Q: The target is an Sm domain-containing protein from Methanobacteriales: MKGSDKEFRVNKQFLKFKNKNVLLTLKNNEETRGKLISIDNYLNTVLQTEEGLQFIKGTKIAFIAME

The starting binder is an antibody Fv: VH: EVQLVESGAEVKKPGSSVKVSCKASGDSFSDSAISWVRQAPGQGLEWMGGIFPSVSYANYAQKFQGRVTITADESTSTAYMELSSLRSEDTAVYYCARAGHDDETDVNTTLALDVWGQGTTVTVSS VL: QSALTQPASVSGSLGQSVTISCTGSSSDTGRINPVSWYQQHPGKAPNLMIYDDKRPSGVSNRFSGSKSGNTASLTISGLQAEDEADYYCSSYSPAEGIVFGGGTKLTVL

Computed backbone of the complex, before any changes:
């Protein structure tokens, strides 16, 4: 993704998850899984699932793990 | 409550471009996805693409790939759809619509378009 | 491109129930993905009535959604004159994004 200022500002420790299947655990203990399409510096995340693209507000995320 | 207000009707010549705006009022623009859906006269609904404003991720229906550009400006809570190389068959009403972010089920899909703009009529004629 | 097939029209009498079908071809498991249903009156924007089996706040409990196999259904009970409208189903696939069915015109007799 050439020329994207947003990618330059993403915390590099989260870039390892891009395009990978991840598990998100939310602060309310709910879980969701999908391919991580996009993540910003505030951990706002877009996951791709078979049933849709999901937006998860970064403040709701407790934990991100590689699957 | 949340409202989406679109820009006014446009009359365009073939080969030109149109850019329709969609301003959100109320909260949650950055937490939502905005889709663009058009409807030609007497026809059904056709999804063109959408954007997640906070992460600046746009995706497009294959039919429109290369002709449509969808952008968002968080500072003004406004999404934009620009369609280029207009033809007469692009004559339609263009809707913006919000895919809701349900606080109770933060992991819901973007399939549910729960708030719609009033529609923008674009007429392409010579 | 995945297609969602709806009947072109359905009709029902005041006070009766009707069911509008939405049959997909996109499911590799023979099961349809979650489906949204929209109502559209002439000259107006569509309005979300059902997402999967959930009803948004403000939508009458006369509207319900269900699915069986590769078919989703919208059921409208206690038909009223204002239910006369076009109805669209919609689904998602990673390959196509959001897809709409062709629409069903409901006539209330």
């Amino acid at each position: 993704m050439k020329g994207s200022d947003k990618e330059f500002r993403v915390n590099k420790q989260f870039l390892k998850f891009k395009n990978k299947n991840v598990l998100l655990t939310l602060k309310n203990n709910e879980e969701t899984r999908g391919k991580l399409i996009s993540i910003d510096n505030y951990l706002n995340t877009v996951l791709q699932t078979e049933e849709g693209l999901q937006f998860i507000k970064g403040t709701k995320i407790a934990f991100i793990a590689m699957e | 409550e949340v409202q989406l207000v679109e820009s006014g009707a446009e009359v365009k010549k073939p080969g030109s471009s149109v850019k329709v705006s969609c301003k959100a009022s109320g909260d949650s623009f950055s937490d939502s996805a905005i889709s663009w859906v058009r409807q030609a006269p007497g026809q059904g609904l056709e999804w063109m693409g959408g954007i997640f404003p906070s992460v600046s991720y746009a995706n497009y229906a294959q039919k429109f790939q290369g002709r449509v550009t969808i952008t968002a400006d968080e500072s003004t809570s406004t999404a934009y759809m620009e369609l280029s190389s207009l033809r007469s068959e692009d004559t339609a009403v263009y809707y913006c619509a919000r895919a809701g972010h349900d606080d109770e089920t933060d992991v819901n899909t973007t399939l549910a378009l729960d708030v719609w703009g009033q529609g923008t009529t674009v007429t392409v004629s010579s | 491109q995945s297609a969602l097939t709806q009947p072109a029209s359905v009709s029902g009498s005041l006070g009766q129930s009707v069911t509008i079908s939405c049959t997909g071809s996109s499911s590799d498991t023979g099961r349809i993905n979650p489906v949204s249903w929209y109502q559209q009156h002439p000259g107006k924007a569509p309005n979300l009535m059902i997402y999967d089996d959930k009803r948004p706040s403000g939508v009458s409990n006369r509207f319900s959604g269900s699915k069986s196999g590769n078919t989703a259904s919208l059921t409208i009970s206690g038909l009223q004159a204002e239910d006369e409208a076009d109805y669209y189903c919609s689904s998602y696939s990673p390959a196509e994004g959001i897809v709409f069915g062709g629409g069903t015109k409901l006539t209330v007799l």

How does it sit?

A: Every structure and binding effect here is computed, and none is measured. Numbering runs sequentially along each chain. HC and LC mark the antibody's heavy and light chains.

HC Phe52, in CDR-H2, lies against a hydrophobic patch of target Val46, Leu53 and Phe55. In CDR-H3, HC Thr110 pairs backbones with target Leu53. HC Asp31 forms a salt bridge with target Lys57, while the LC rests around target Glu51.

Q: What does HC serine 54 to aspartate do?

A: It is predicted to be very harmful. The serine touches target Phe55 and makes a backbone hydrogen bond to target Lys6. With aspartate, no reliable pose emerges, perhaps because a charge sits poorly beside that ring. The starting design remains the baseline.

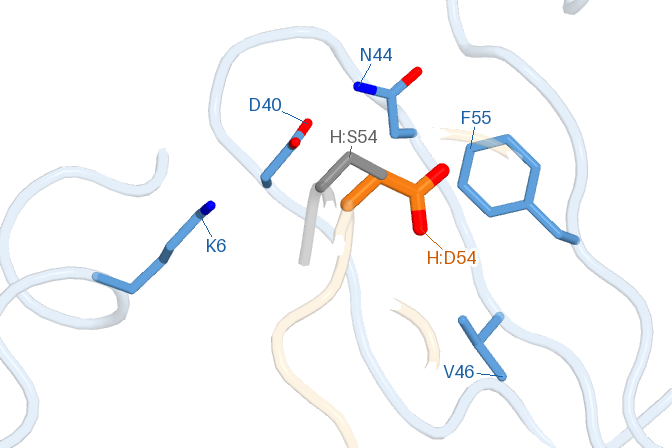
HC serine 54 (gray) to aspartate (orange), overlaid on the earlier pose, with target residues including Lys6, Asp40 and Phe55 in blue. Each close-up shows one of several predicted models, with close polar atoms joined by dashes; the discussion ignores those that don't recur across predictions.

Q: What about HC valine 55 to glutamate with LC tyrosine 92 to histidine?

A: The calculation strongly disfavors the pair. The valine meets target Ser38, Asp40 and Asn44, and the tyrosine covers target Glu51 through Leu53. The variant cannot be placed with confidence. Repulsion from target Asp40 is plausible, but either swap could be responsible.

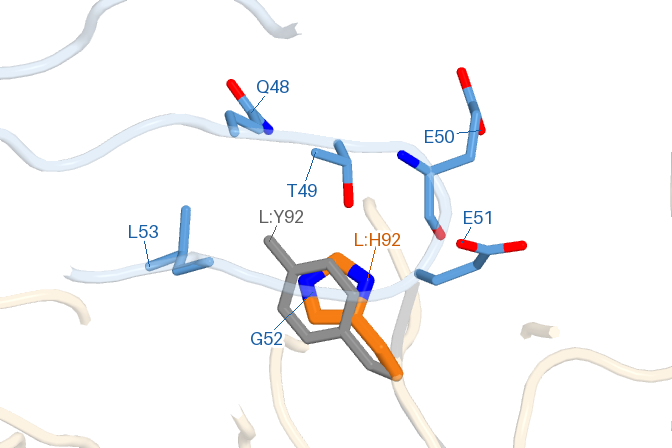
LC tyrosine 92 to histidine, overlaid on the earlier pose beside target Gln48 through Leu53.

Q: And HC asparagine 108 to arginine?

A: It outperforms in silico and becomes the baseline. The asparagine only grazes target Leu53 through Phe55, whereas the arginine forms a backbone-to-backbone hydrogen bond with target Phe55. That suggests a benefit from loop positioning.

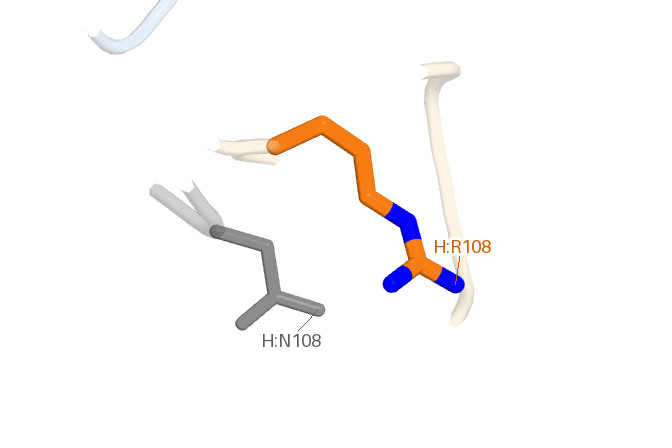
HC asparagine 108 to arginine, with no target residue near enough to draw.

Q: How do HC valine 55 to serine and HC threonine 105 to phenylalanine fare?

A: They are far inferior by the score. The valine sits against target Ser38, Asp40 and Asn44, and the threonine brushes target Leu26. The variant has no dependable pose, so lost hydrophobic packing and added bulk both remain possible causes.

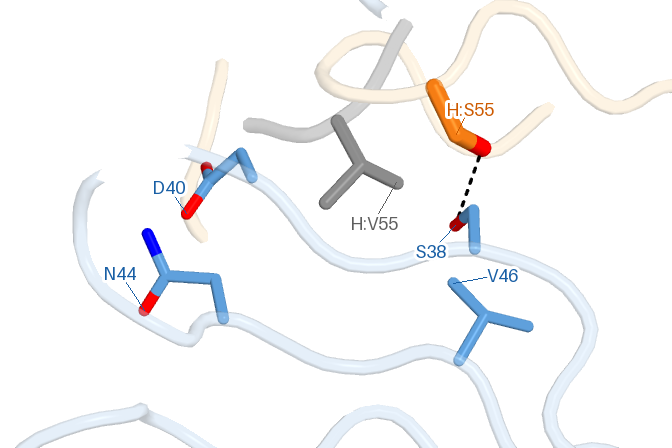
HC valine 55 to serine, near target Ser38, Asp40, Asn44 and Val46.

Q: What if a round combines HC tyrosine 57 to valine and LC tyrosine 51 to histidine?

A: That is predicted to destabilize the complex. HC position 57 trades target Ile37 for Ser38 and Val46, and LC position 51 loses its hydrogen bond to target Glu51. Either loss might matter.

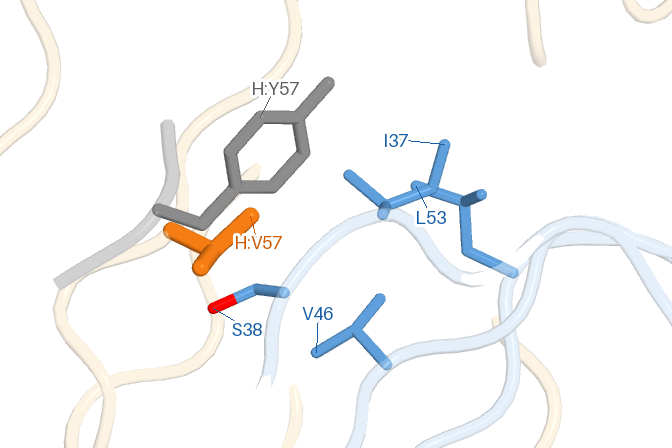
HC tyrosine 57 to valine, near target Ile37, Ser38, Val46 and Leu53.

Q: And HC arginine 108 to tyrosine with LC proline 34 to histidine?

A: The pair underperforms in silico. The tyrosine leans on target Phe55 without the arginine's backbone bond. The histidine keeps the proline's contact with target Glu51 but loses Glu50.

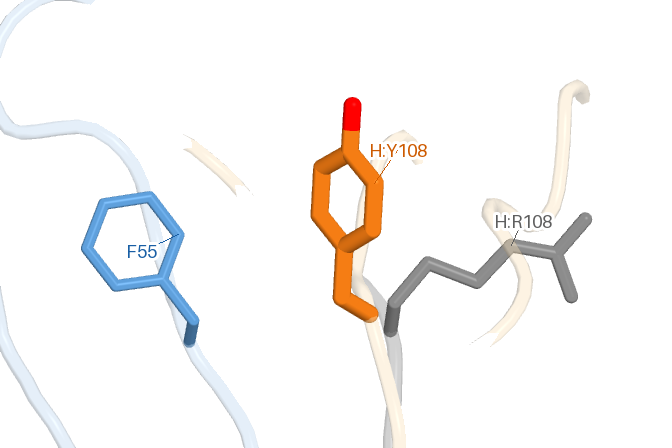
HC arginine 108 to tyrosine, beside target Phe55.

Q: What comes of HC serine 32 to tyrosine?

A: It is predicted to be harmful. Neither residue holds a contact with the target, so the effect may be indirect: elsewhere, HC Thr109 loses its hydrogen bond to the backbone of target Glu51.

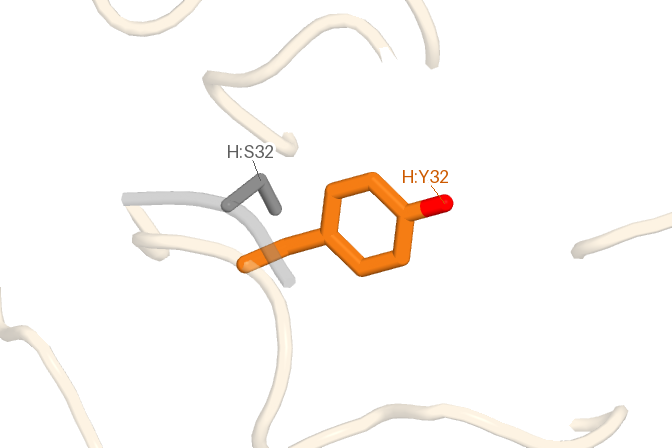
HC serine 32 to tyrosine, with no target residue within drawing range.

Q: How about HC phenylalanine 52 to methionine?

A: This swap is heavily disfavored by the calculation. The ring covers target Val46, Leu53 and Phe55, and methionine yields no trustworthy pose. A flexible, unbranched chain may lack the shape this patch needs.

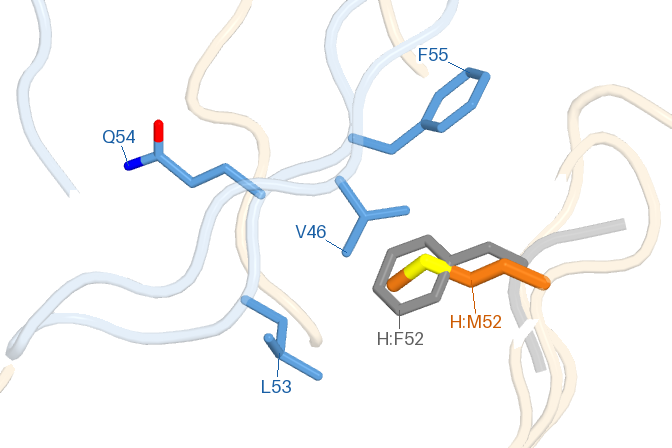
HC phenylalanine 52 to methionine, facing target Val46, Leu53 and Phe55.

Q: And HC valine 55 to isoleucine plus HC aspartate 106 to isoleucine?

A: Together they are predicted to stabilize the complex, and both join the baseline. HC Ile55 keeps the valine's contacts and adds target Ile39, Val46 and Phe55, while HC position 106 lets go of target Lys60. Broader hydrophobic packing may outweigh the hydrogen bonds lost from HC Arg108, Thr109 and Thr110, though neither swap is isolated.

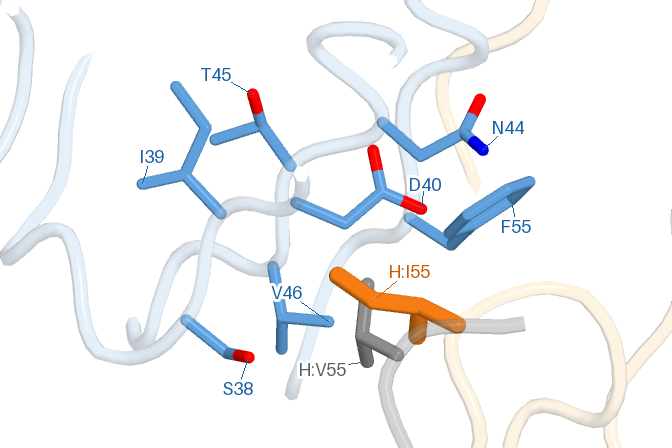
HC valine 55 to isoleucine, among target Ile39, Asp40, Val46 and Phe55.

Q: What does HC glutamate 104 to aspartate do?

A: It is predicted to be harmless, without a gain, so the baseline stands. The glutamate scarcely reaches target Lys60, and the shorter aspartate makes no lasting contact, so there is probably little to lose.

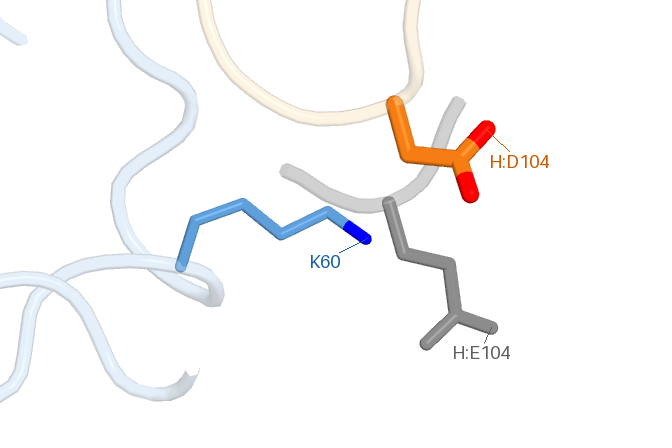
HC glutamate 104 to aspartate, near target Lys60.

Q: What about HC phenylalanine 52 to leucine with HC arginine 108 to asparagine?

A: The pair is about level by the score and is not kept. Leucine retains target Val46 and Phe55 but drops Leu53. Its branched shape may fit better than methionine's, though the baselines differ. HC Arg108 has already lost its backbone bond and, like the asparagine, only skims the target.

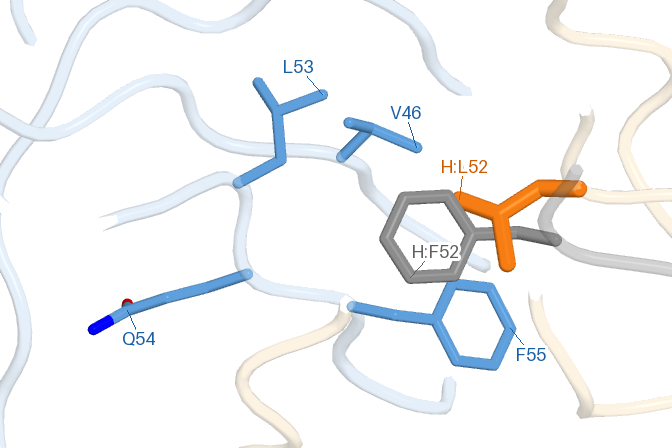
HC phenylalanine 52 to leucine, facing target Val46, Leu53 and Phe55.

Q: And HC threonine 109 to methionine?

A: The calculation favors it, and it carries forward. The threonine hardly meets target Leu53, whereas methionine nestles against it and pairs with its backbone, a plausible hydrophobic match. The pose also shifts, bringing HC Thr105 onto target Leu26 and breaking some LC contacts.

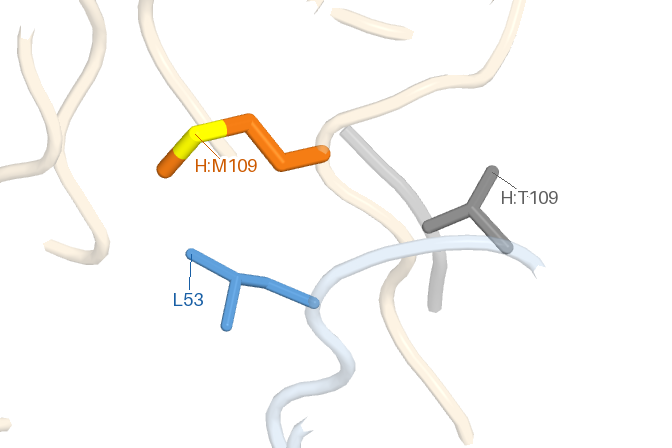
HC threonine 109 to methionine, beside target Leu53.

Q: How does a round with HC tyrosine 57 to valine and HC isoleucine 106 to methionine go?

A: It is inferior by the score. The tyrosine now spans target Ile37, Ser38, Val46 and Leu53, of which valine keeps only Val46. The isoleucine now reaches target Leu26, Glu30, Thr32 and Gln54, while methionine meets Thr32 and Ile56. Reduced coverage at either site could explain it.

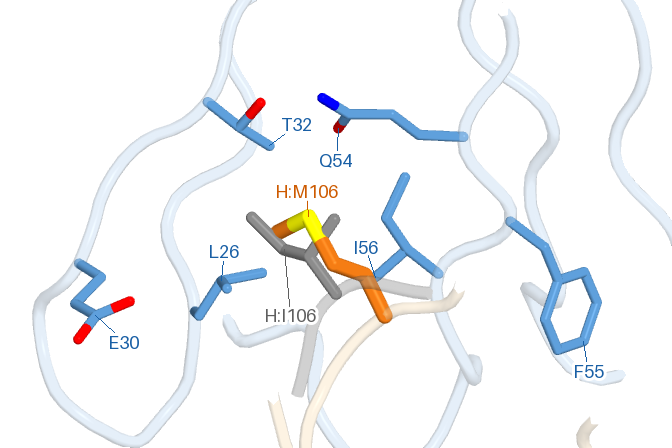
HC isoleucine 106 to methionine, among target Leu26, Thr32, Gln54 and Ile56.

Q: And HC isoleucine 55 to leucine with HC glutamate 104 to aspartate?

A: They underperform badly in silico. Leucine loses target Ser38 and Ile39 while gaining Thr45, and HC position 104 stays out of steady contact. Since the aspartate alone is neutral on an earlier baseline, leucine's different branching is the likelier cause.

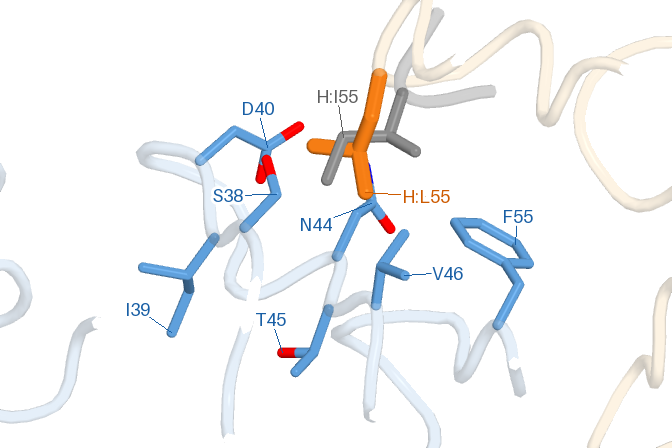
HC isoleucine 55 to leucine, near target Ser38, Ile39, Thr45 and Val46.

Q: What about HC serine 54 to glycine and HC threonine 105 to glycine?

A: The pair is predicted to be helpful and enters the baseline. HC position 54 exchanges contact with target Phe55 for a backbone hydrogen bond to Asn44. HC position 105 gives up packing against target Leu26 and Lys60 and a bond to Asn28, instead bonding Lys60 through its own backbone. The HC Asp31 salt bridge moves from target Lys57 to Lys60. Glycine's flexibility may let either loop settle better.

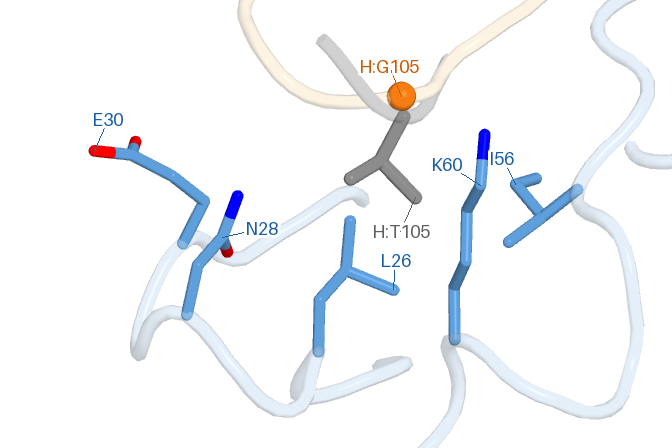
HC threonine 105 to glycine, near target Leu26, Asn28 and Lys60.

Q: And LC proline 34 to alanine?

A: The calculation is essentially indifferent, so proline stays. Its contact with target Glu51 fades with alanine, suggesting that it contributes little.

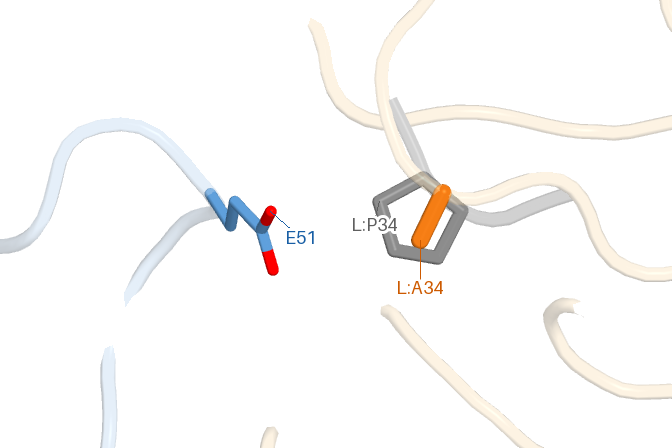
LC proline 34 to alanine, beside target Glu51.

Q: Which design comes out best overall?

A: The one carrying HC Gly54, Ile55, Gly105, Ile106, Arg108 and Met109. It is far superior to the start by the score, with a confidently predicted interface: VH: EVQLVESGAEVKKPGSSVKVSCKASGDSFSDSAISWVRQAPGQGLEWMGGIFPGISYANYAQKFQGRVTITADESTSTAYMELSSLRSEDTAVYYCARAGHDDEGIVRMTLALDVWGQGTTVTVSS VL: QSALTQPASVSGSLGQSVTISCTGSSSDTGRINPVSWYQQHPGKAPNLMIYDDKRPSGVSNRFSGSKSGNTASLTISGLQAEDEADYYCSSYSPAEGIVFGGGTKLTVL

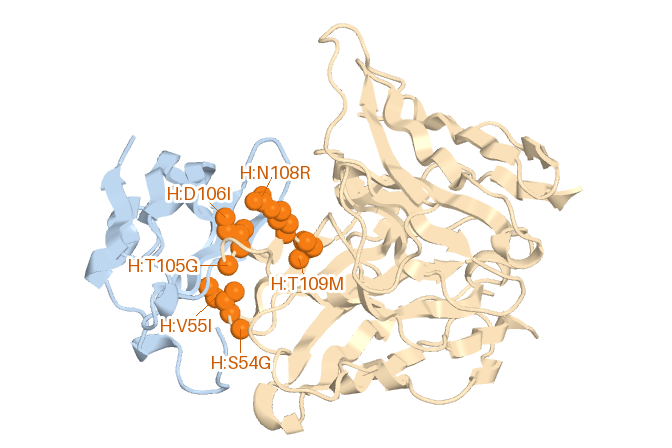
The final complex, with the target pale blue, the binder pale orange and side chains that differ from the start as orange spheres.

Q: So what does this target want from a binder?

A: The predictions favor well-shaped hydrophobic side chains over target Val46, Leu53 and Phe55: HC Phe52 (or possibly leucine), HC Ile55 and HC Met109, flanked by HC Tyr57 and Ile106. They also favor CDR-H3 pairing with the target's strand, HC Val107 with target Phe55 and HC Met109 with target Leu53. Glycines at HC positions 54 and 105 are supported as a pair, with acidic HC Asp31 facing target Lys60.

They disfavor aspartate at HC position 54, methionine at HC position 52 and tyrosine at HC position 32. Variants with valine at HC position 57, or glutamate, serine or leucine at HC position 55, also fare poorly, though always alongside another swap. Shape appears to matter here as well as hydrophobicity.